# A nanobody against the carrier domain of tyrocidine synthase 3

The target is the carrier domain of tyrocidine synthase 3 from Brevibacillus parabrevis.

Target sequence: APRNEWEAKLAAIWESVLGVEPIGVHDHFFELGGHSLKAMHVISLLQRSFQVDVPLKVLFESPTIAGLAPLVAAAR

Starting nanobody, numbered sequentially along the chain: DVQLVESGGGLVQAGGSLGLSCAASGTISEVLYMGWYRQAPGKQREMVATSRRGYSPLYADSAKGRFTISRDNAKNTVYLQMNSLKPEDTAVYYCNYIIKDRGGDVNEYWGQGTQVTVSS

In silico complex, binder last:
């Protein structure tokens, strides 16, 4: 389960984009049905809604909520 | 279009209680996230409590045991019951929603903020 606000927000976004719930913070984006278009959608939502600029490659390199959340929080 | 309306703030003595509410209206298909945040003068905005359907609430350490988040899904409204208030709880409190609209767009929304002042 999400342990902080950024994990909770990322989980909400991922659940919406992937159409899957629940999502654990160690679940792998691409194993849950994610692909490049959905990854770009997530990045766009982060930039548009949260004003956080995360390169697409970061999601490929850190493909779990637990791995991504600190990077999103730090980029604010 | 979505609008958030906060209410319930005010002045209260230390040890007292206040209840905050925040109602969302507009073109809403699904509410993905509801949360309460606060910002004291000279400090960064911080999370107080969060709620997501199907999950237990998260609370900041400073709020645990004193504050309770709850929701009324039929009214798209989130509440924050604040008990045992302390002067350090003085801040502007903001509600925060993540909402999926009917077009499938997901956006974050913030309320205008409501002042809570706790006097010693």

None of these binders has been made or tested, so every structure and outcome is a computed prediction.

## The surface around target Lys9

Problem: The starting nanobody is our template, the design to beat. What does Y33F+I98V do to it?

Solution: The mutant ranks about the same and is set aside. In CDR1, Phe33 rests on target Ala8 and Lys9 as tyrosine does, so the hydroxyl seems dispensable. In CDR3, the shorter Val98 keeps target Phe50 but loses Lys9.

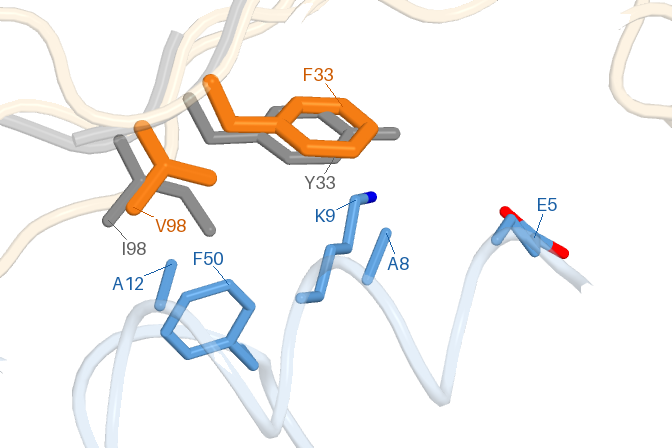
Y33F+I98V, with old side chains gray, new ones orange and target residues, including Ala8, Lys9 and Phe50, blue. Throughout, dashed lines are the polar contacts of just the one model drawn; the discussion ignores those that don't recur across predictions.

Problem: What about altering charges with Y33R+E108A?

Solution: It ranks far worse, with no reliable placement on the target. Binder Glu108 loses the carboxylate that pairs with target Lys9, and arginine brings positive charge near that same lysine. Either could be responsible.

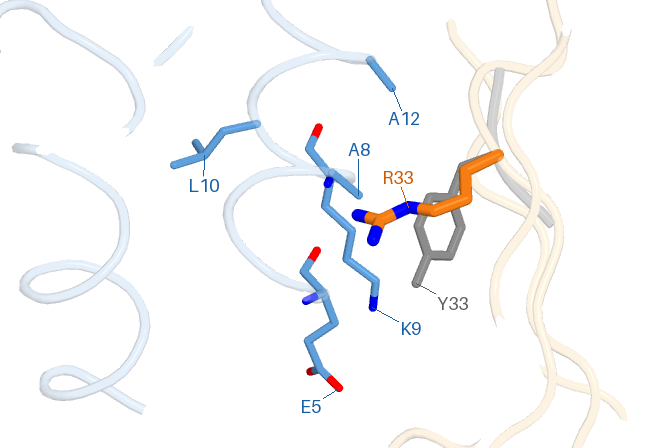
Y33R laid onto the template's pose, near target Glu5, Ala8 and Lys9.

Problem: How does L32V+L58I, a pair of aliphatic swaps, fare?

Solution: This mutant ranks lower, and its pose is uncertain. In the template, Leu32 of CDR1 only grazes target Ala12 and Ser16, while Leu58 of CDR2 lies against target Pro2, Arg3 and Asn4. Branching closer to the backbone may fit poorly at either site.

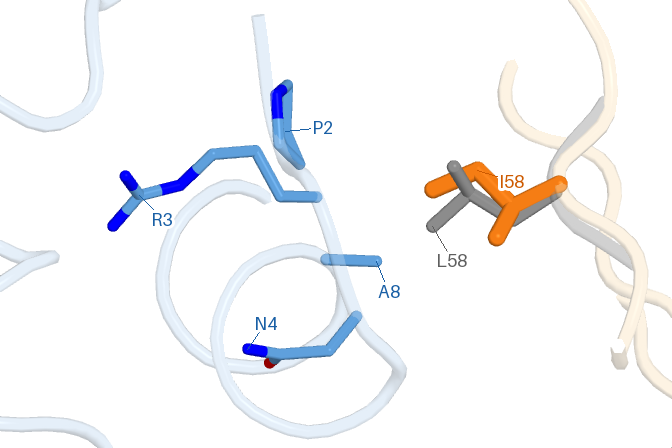
L58I beside target Pro2, Arg3 and Asn4.

Problem: Where would you place Y33N+K100L?

Solution: It ranks far lower, without a dependable pose. Binder Lys100, in CDR3, merely brushes target Ser16, so the likelier cause is the small, polar asparagine replacing a ring that covers target Ala8 and Lys9.

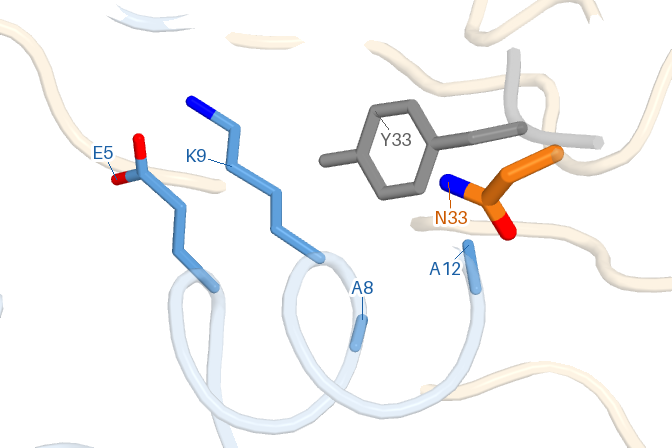
Y33N with target Glu5, Ala8, Lys9 and Ala12.

Problem: N96D+E108G moves a negative charge within CDR3. What follows?

Solution: The mutant ranks far worse and cannot be placed with confidence. In the template, Asn96 hydrogen-bonds to target Lys9, while Glu108 forms a salt bridge to it and touches target Ser49 and Phe50. Aspartate at 96 apparently cannot replace that arrangement.

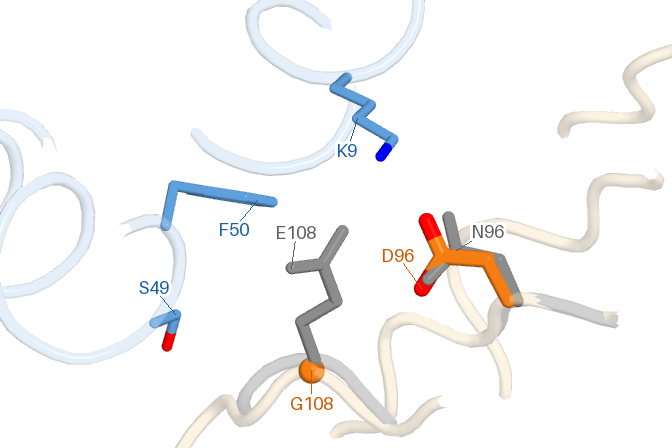
N96D+E108G laid onto the template's pose, near target Lys9, Ser49 and Phe50.

Problem: What happens when L32I+Y33A+Y55M+N96G alters all three CDRs?

Solution: It ranks far lower, and no clear binding mode emerges. The binder gives up the Tyr33 ring, the Asn96 amide that meets target Lys9, and the Tyr55 hydroxyl that bonds to target Glu15. We cannot separate these losses.

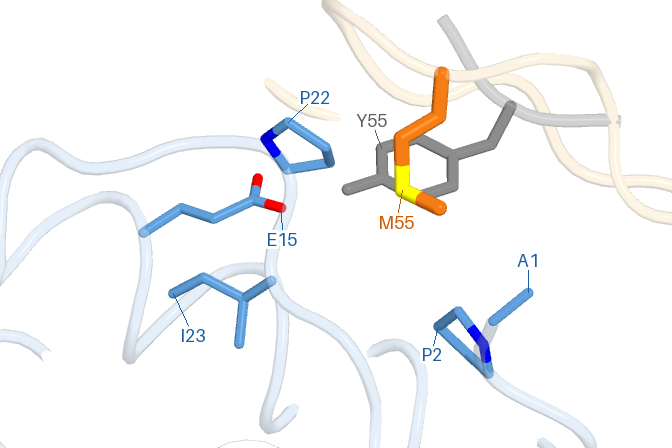
Y55M near target Pro2, Glu15 and Pro22.

## The CDR2 and CDR3 sides of the interface

Problem: Does R53K+N107S move the ranking?

Solution: It ranks about level, so the template stays. Neither arginine nor lysine at binder position 53 holds a steady contact. Binder Asn107's hydrogen bond to target Arg48 goes, while framework Tyr37 gains one to target Glu5, perhaps in compensation.

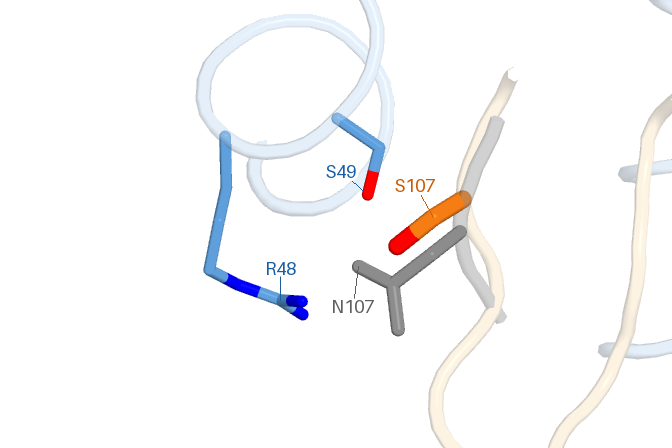
N107S beside target Arg48 and Ser49.

Problem: What do you expect from G54R+I98V?

Solution: The mutant ranks better and becomes the template. Where glycine has no lasting contact, Arg54 in CDR2 forms a salt bridge with target Glu21. Binder Val98 keeps target Lys9 and Phe50 this time, and binder Asn107 switches its hydrogen bond from target Arg48 to Ser49. Since I98V also appears in an earlier neutral mutant, the new charge pair is the likelier source of the gain.

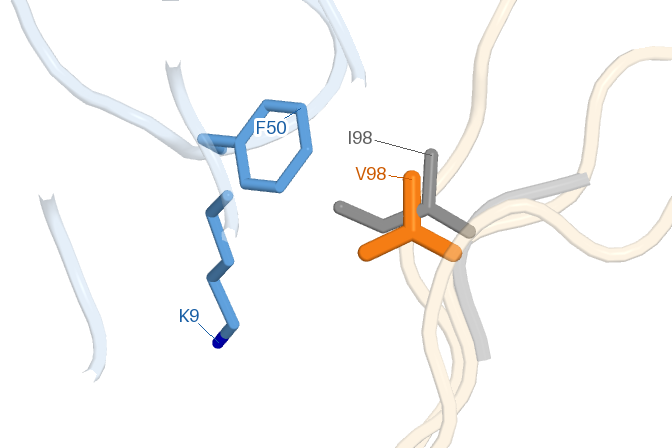
I98V against target Lys9 and Phe50.

Problem: How does Y55L+D105T compare with this template?

Solution: It ranks far worse, leaving the pose unresolved. Binder Tyr55 lies against target Pro2 and Pro22 and donates a hydrogen bond to Glu15, which leucine's side chain cannot do. Threonine also removes the charge that pairs binder Asp105 with target Arg48.

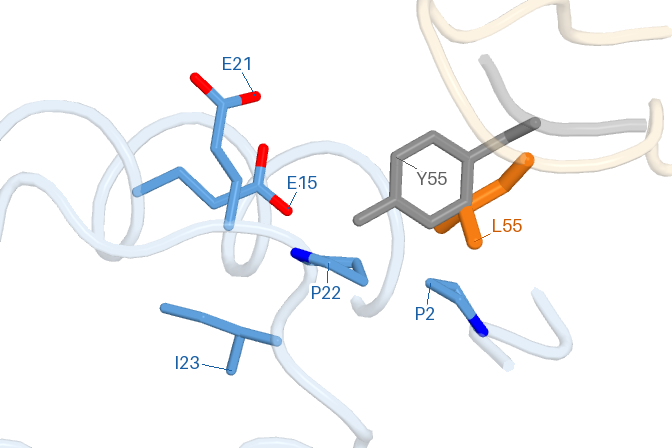
Y55L among target Pro2, Glu15 and Pro22.

Problem: And what of L32Y+R52I?

Solution: This one ranks higher, and both changes carry forward. Binder Tyr32 settles onto target Ala12, which leucine only skims. Binder Ile52 keeps target Ala8 but gives up arginine's salt bridge to Glu15, and binder Tyr55 loses its bond to that glutamate too. However, binder Arg53 now pairs with target Glu15 and Glu21. The benefit may come from covering the helix's alanines with nonpolar surface while a neighbour takes over the charge pairing.

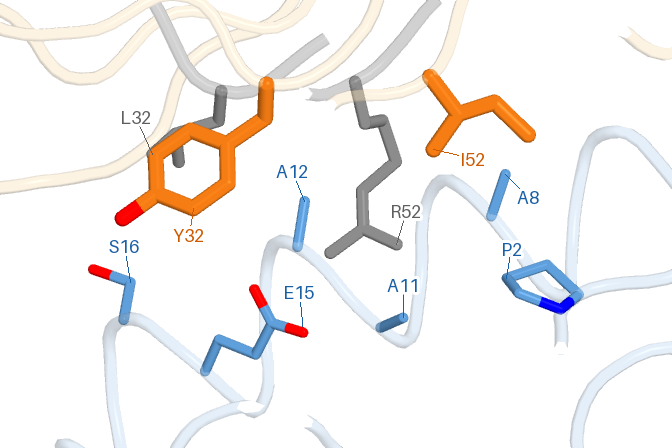
L32Y+R52I along target Ala8, Ala11, Ala12 and Glu15.

## The target's first helix and its neighbours

Problem: Where does I52L+N96W+V98I+N107L land?

Solution: It ranks far lower. Binder Leu52 slips off target Ala8, Trp96 makes only glancing contact, and Leu107 lacks asparagine's bond to target Ser49. The hydrogen bonds from binder Asn96 to target Lys9, and from binder Tyr37 to target Glu5 and Lys9, disappear. Tryptophan's bulk may disrupt this polar cluster.

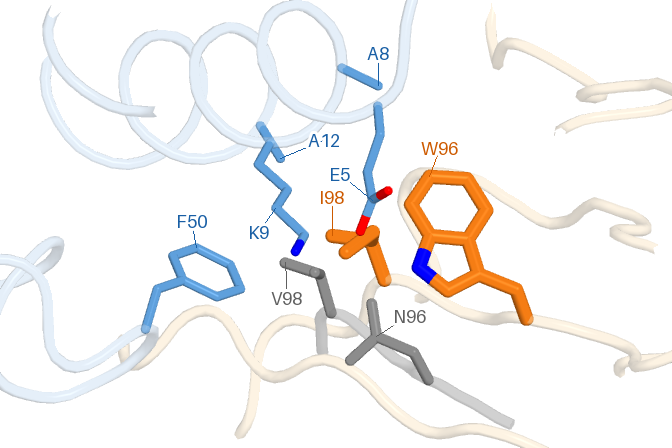
N96W+V98I near target Glu5, Lys9 and Phe50.

Problem: V98W+G104L enlarges two CDR3 residues. What is the result?

Solution: The mutant ranks far worse, with no trustworthy pose. Binder Val98 fits against target Lys9 and Phe50, where an indole may lack room. Binder Gly104 hardly reaches target Ser16, but its flexibility could matter to the loop.

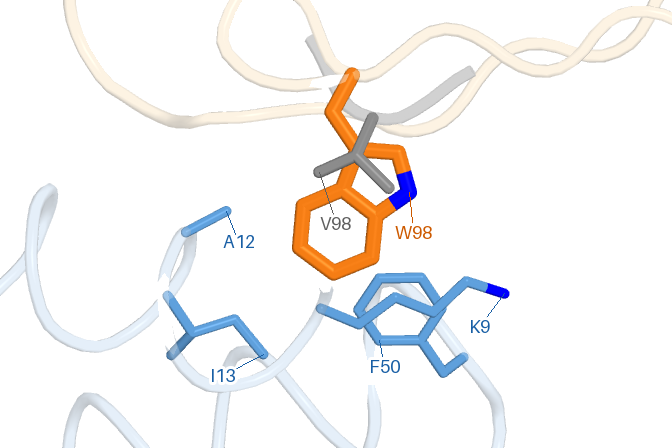
V98W with target Lys9, Ala12, Ile13 and Phe50.

Problem: How would you rank E30D+Y33L+Y55R+K100L?

Solution: It ranks far better and takes over as the template. Binder Arg55 keeps tyrosine's contact with target Pro2, adding a salt bridge to Glu15 and a hydrogen bond to the Ile23 backbone. Binder Leu100 lies on target Ala12 and Ser16, where lysine scarcely makes contact, and binder Leu33 still covers target Ala8 and Lys9. Shortening binder Glu30 removes a close approach to the like-charged target Glu21.

Binder Tyr32 also gains target Ala11 and a hydrogen bond to Glu15, although the links from binder Tyr37 to target Lys9 and binder Arg54 to target Glu15 are lost. Better charge matching and packing plausibly both contribute, but no single change can take the credit.

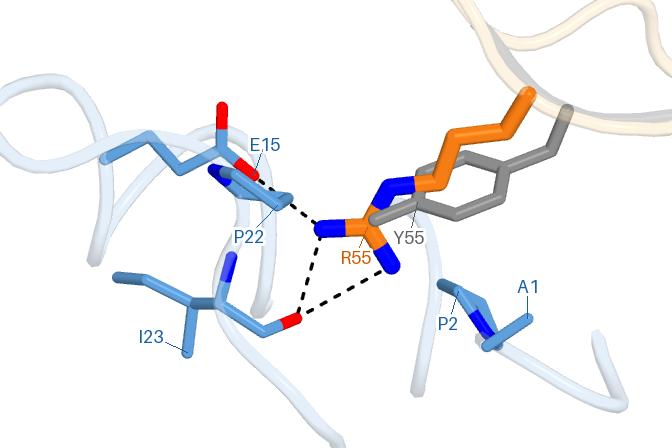
Y55R among target Pro2, Glu15 and Ile23.

## CDR3 and target Arg48

Problem: What does R102S+D105T do?

Solution: It ranks worse. Binder position 102 has no stable target contact with either side chain. Binder Thr105 trades aspartate's salt bridge with target Arg48 for faint contact with Ser16 and Leu45, the most visible loss at the interface.

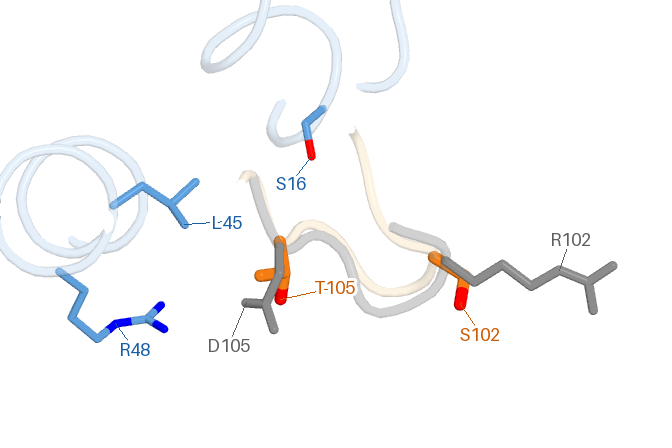
R102S+D105T with target Ser16, Leu45 and Arg48.

Problem: What if the pairing is M34A+D105T instead?

Solution: The mutant ranks about the same and is not kept. Binder position 34 makes no regular target contact before or after, and the bridge to target Arg48 is lost again. That bridge therefore seems dispensable, which shifts suspicion toward R102S and Y55L in the earlier pairs. The contacts do not explain why binder Arg102 would matter.

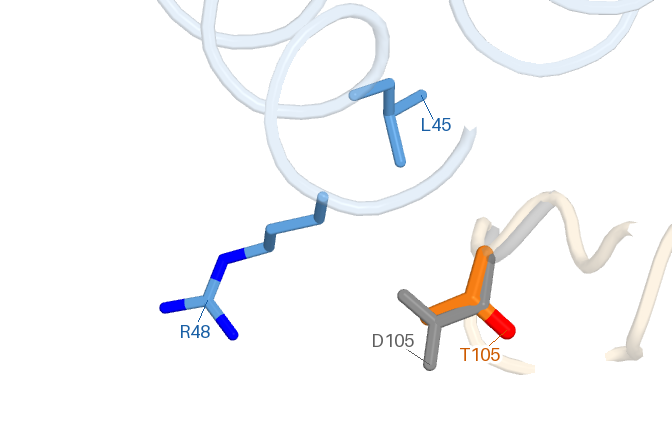
D105T beside target Leu45 and Arg48.

## The loops around target Ala12 and Glu15

Problem: How does Y32W+L33I+R55P+D105W come out?

Solution: It ranks far lower, and the complex is too uncertain to read. Proline cannot reproduce binder Arg55's bonds to target Glu15 and Ile23, and tryptophan lacks the hydroxyl of binder Tyr32, another partner of Glu15. Branching at 33 or bulk at 105 may add to the cost.

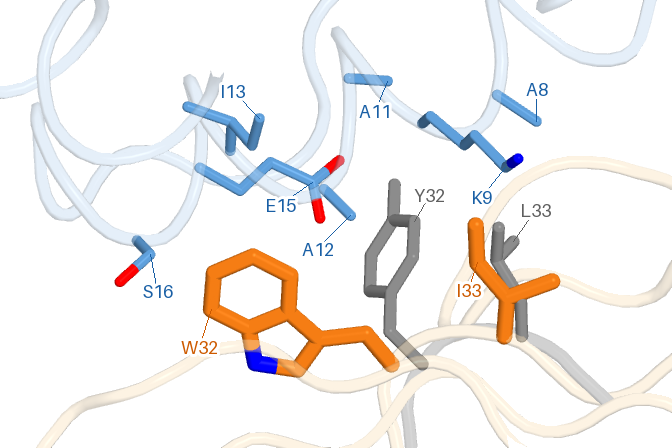
Y32W+L33I along target Ala8, Lys9, Ala12 and Glu15.

Problem: What is your guess for Y32N+L100K?

Solution: The mutant ranks worse. Binder Asn32 keeps target Ala12 but loses Ala11 and Glu15. Binder Lys100 forms salt bridges with target Glu15 and Glu21 in place of leucine's packing on Ala12 and Ser16. The extra charge pairs apparently do not repay the lost fit along the helix.

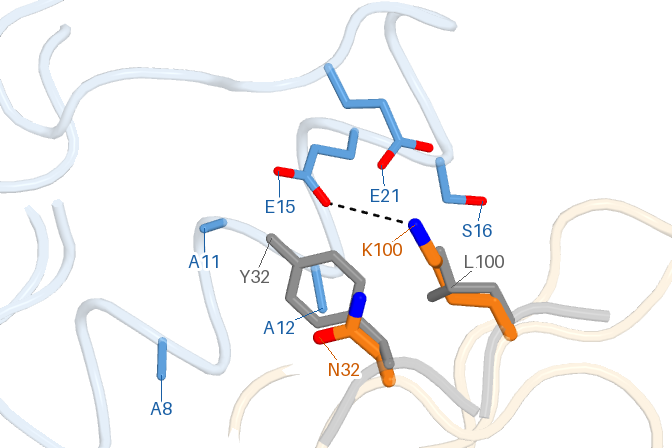
Y32N+L100K near target Ala12, Glu15, Ser16 and Glu21.

Problem: Where does I52L+R53M+R54K+V106G stand?

Solution: It ranks lower. Binder Leu52 and Lys54 preserve the template's contacts with target Pro2 and Glu21, respectively. Binder Met53, however, loses the salt bridges to target Glu15 and Glu21. Binder Gly106 keeps a backbone hydrogen bond to target Ser49 but sheds valine's packing on Ile13 and Phe50, and binder Tyr32 loses its bond to target Glu15. Positions 53 and 106 are the likeliest causes.

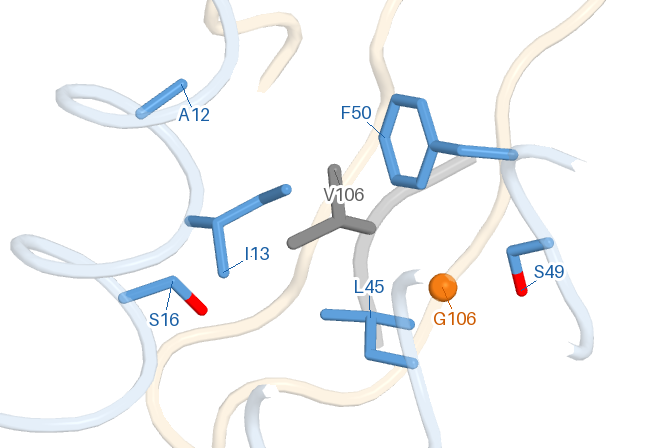
V106G with target Ile13, Ser49 and Phe50.

## The whole interface

The best design combines G54R+I98V, L32Y+R52I and E30D+Y33L+Y55R+K100L. It ranks far better than the start, and its interface is predicted with confidence.

Final sequence: DVQLVESGGGLVQAGGSLGLSCAASGTISDVYLMGWYRQAPGKQREMVATSIRRRSPLYADSAKGRFTISRDNAKNTVYLQMNSLKPEDTAVYYCNYVILDRGGDVNEYWGQGTQVTVSS

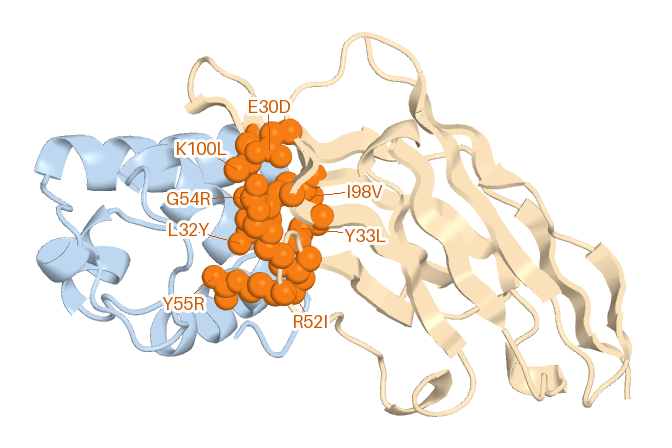
The final complex, with the target pale blue, the binder pale orange and side chains that differ from the start as orange spheres.

What does this target want from a binder? The predictions favor positive charge in CDR2, with arginines at 53, 54 and 55 facing the acidic patch of target Glu15 and Glu21. Target Lys9 calls for the opposite charge, supplied by binder Glu108, with a small polar asparagine retained at 96.

Along the target helix from Ala8 to Ser16, they favor tyrosine at binder position 32, leucine or an aromatic ring at 33, and leucine at 100. Compact hydrophobic residues at binder 98 and 106 suit target Phe50. Binder Ile52 and Leu58 cover the target's N-terminal loop, while framework Tyr37 and Met47 meet target Glu5. The binder's bonds to target Arg48 appear more negotiable.

The predictions argue against small or polar residues at binder 33, tryptophan at 96 or 98, removal of Glu108, and side chains at 55 that cannot bond to target Glu15. Because every mutant combines changes, each of these single-position preferences remains an inference.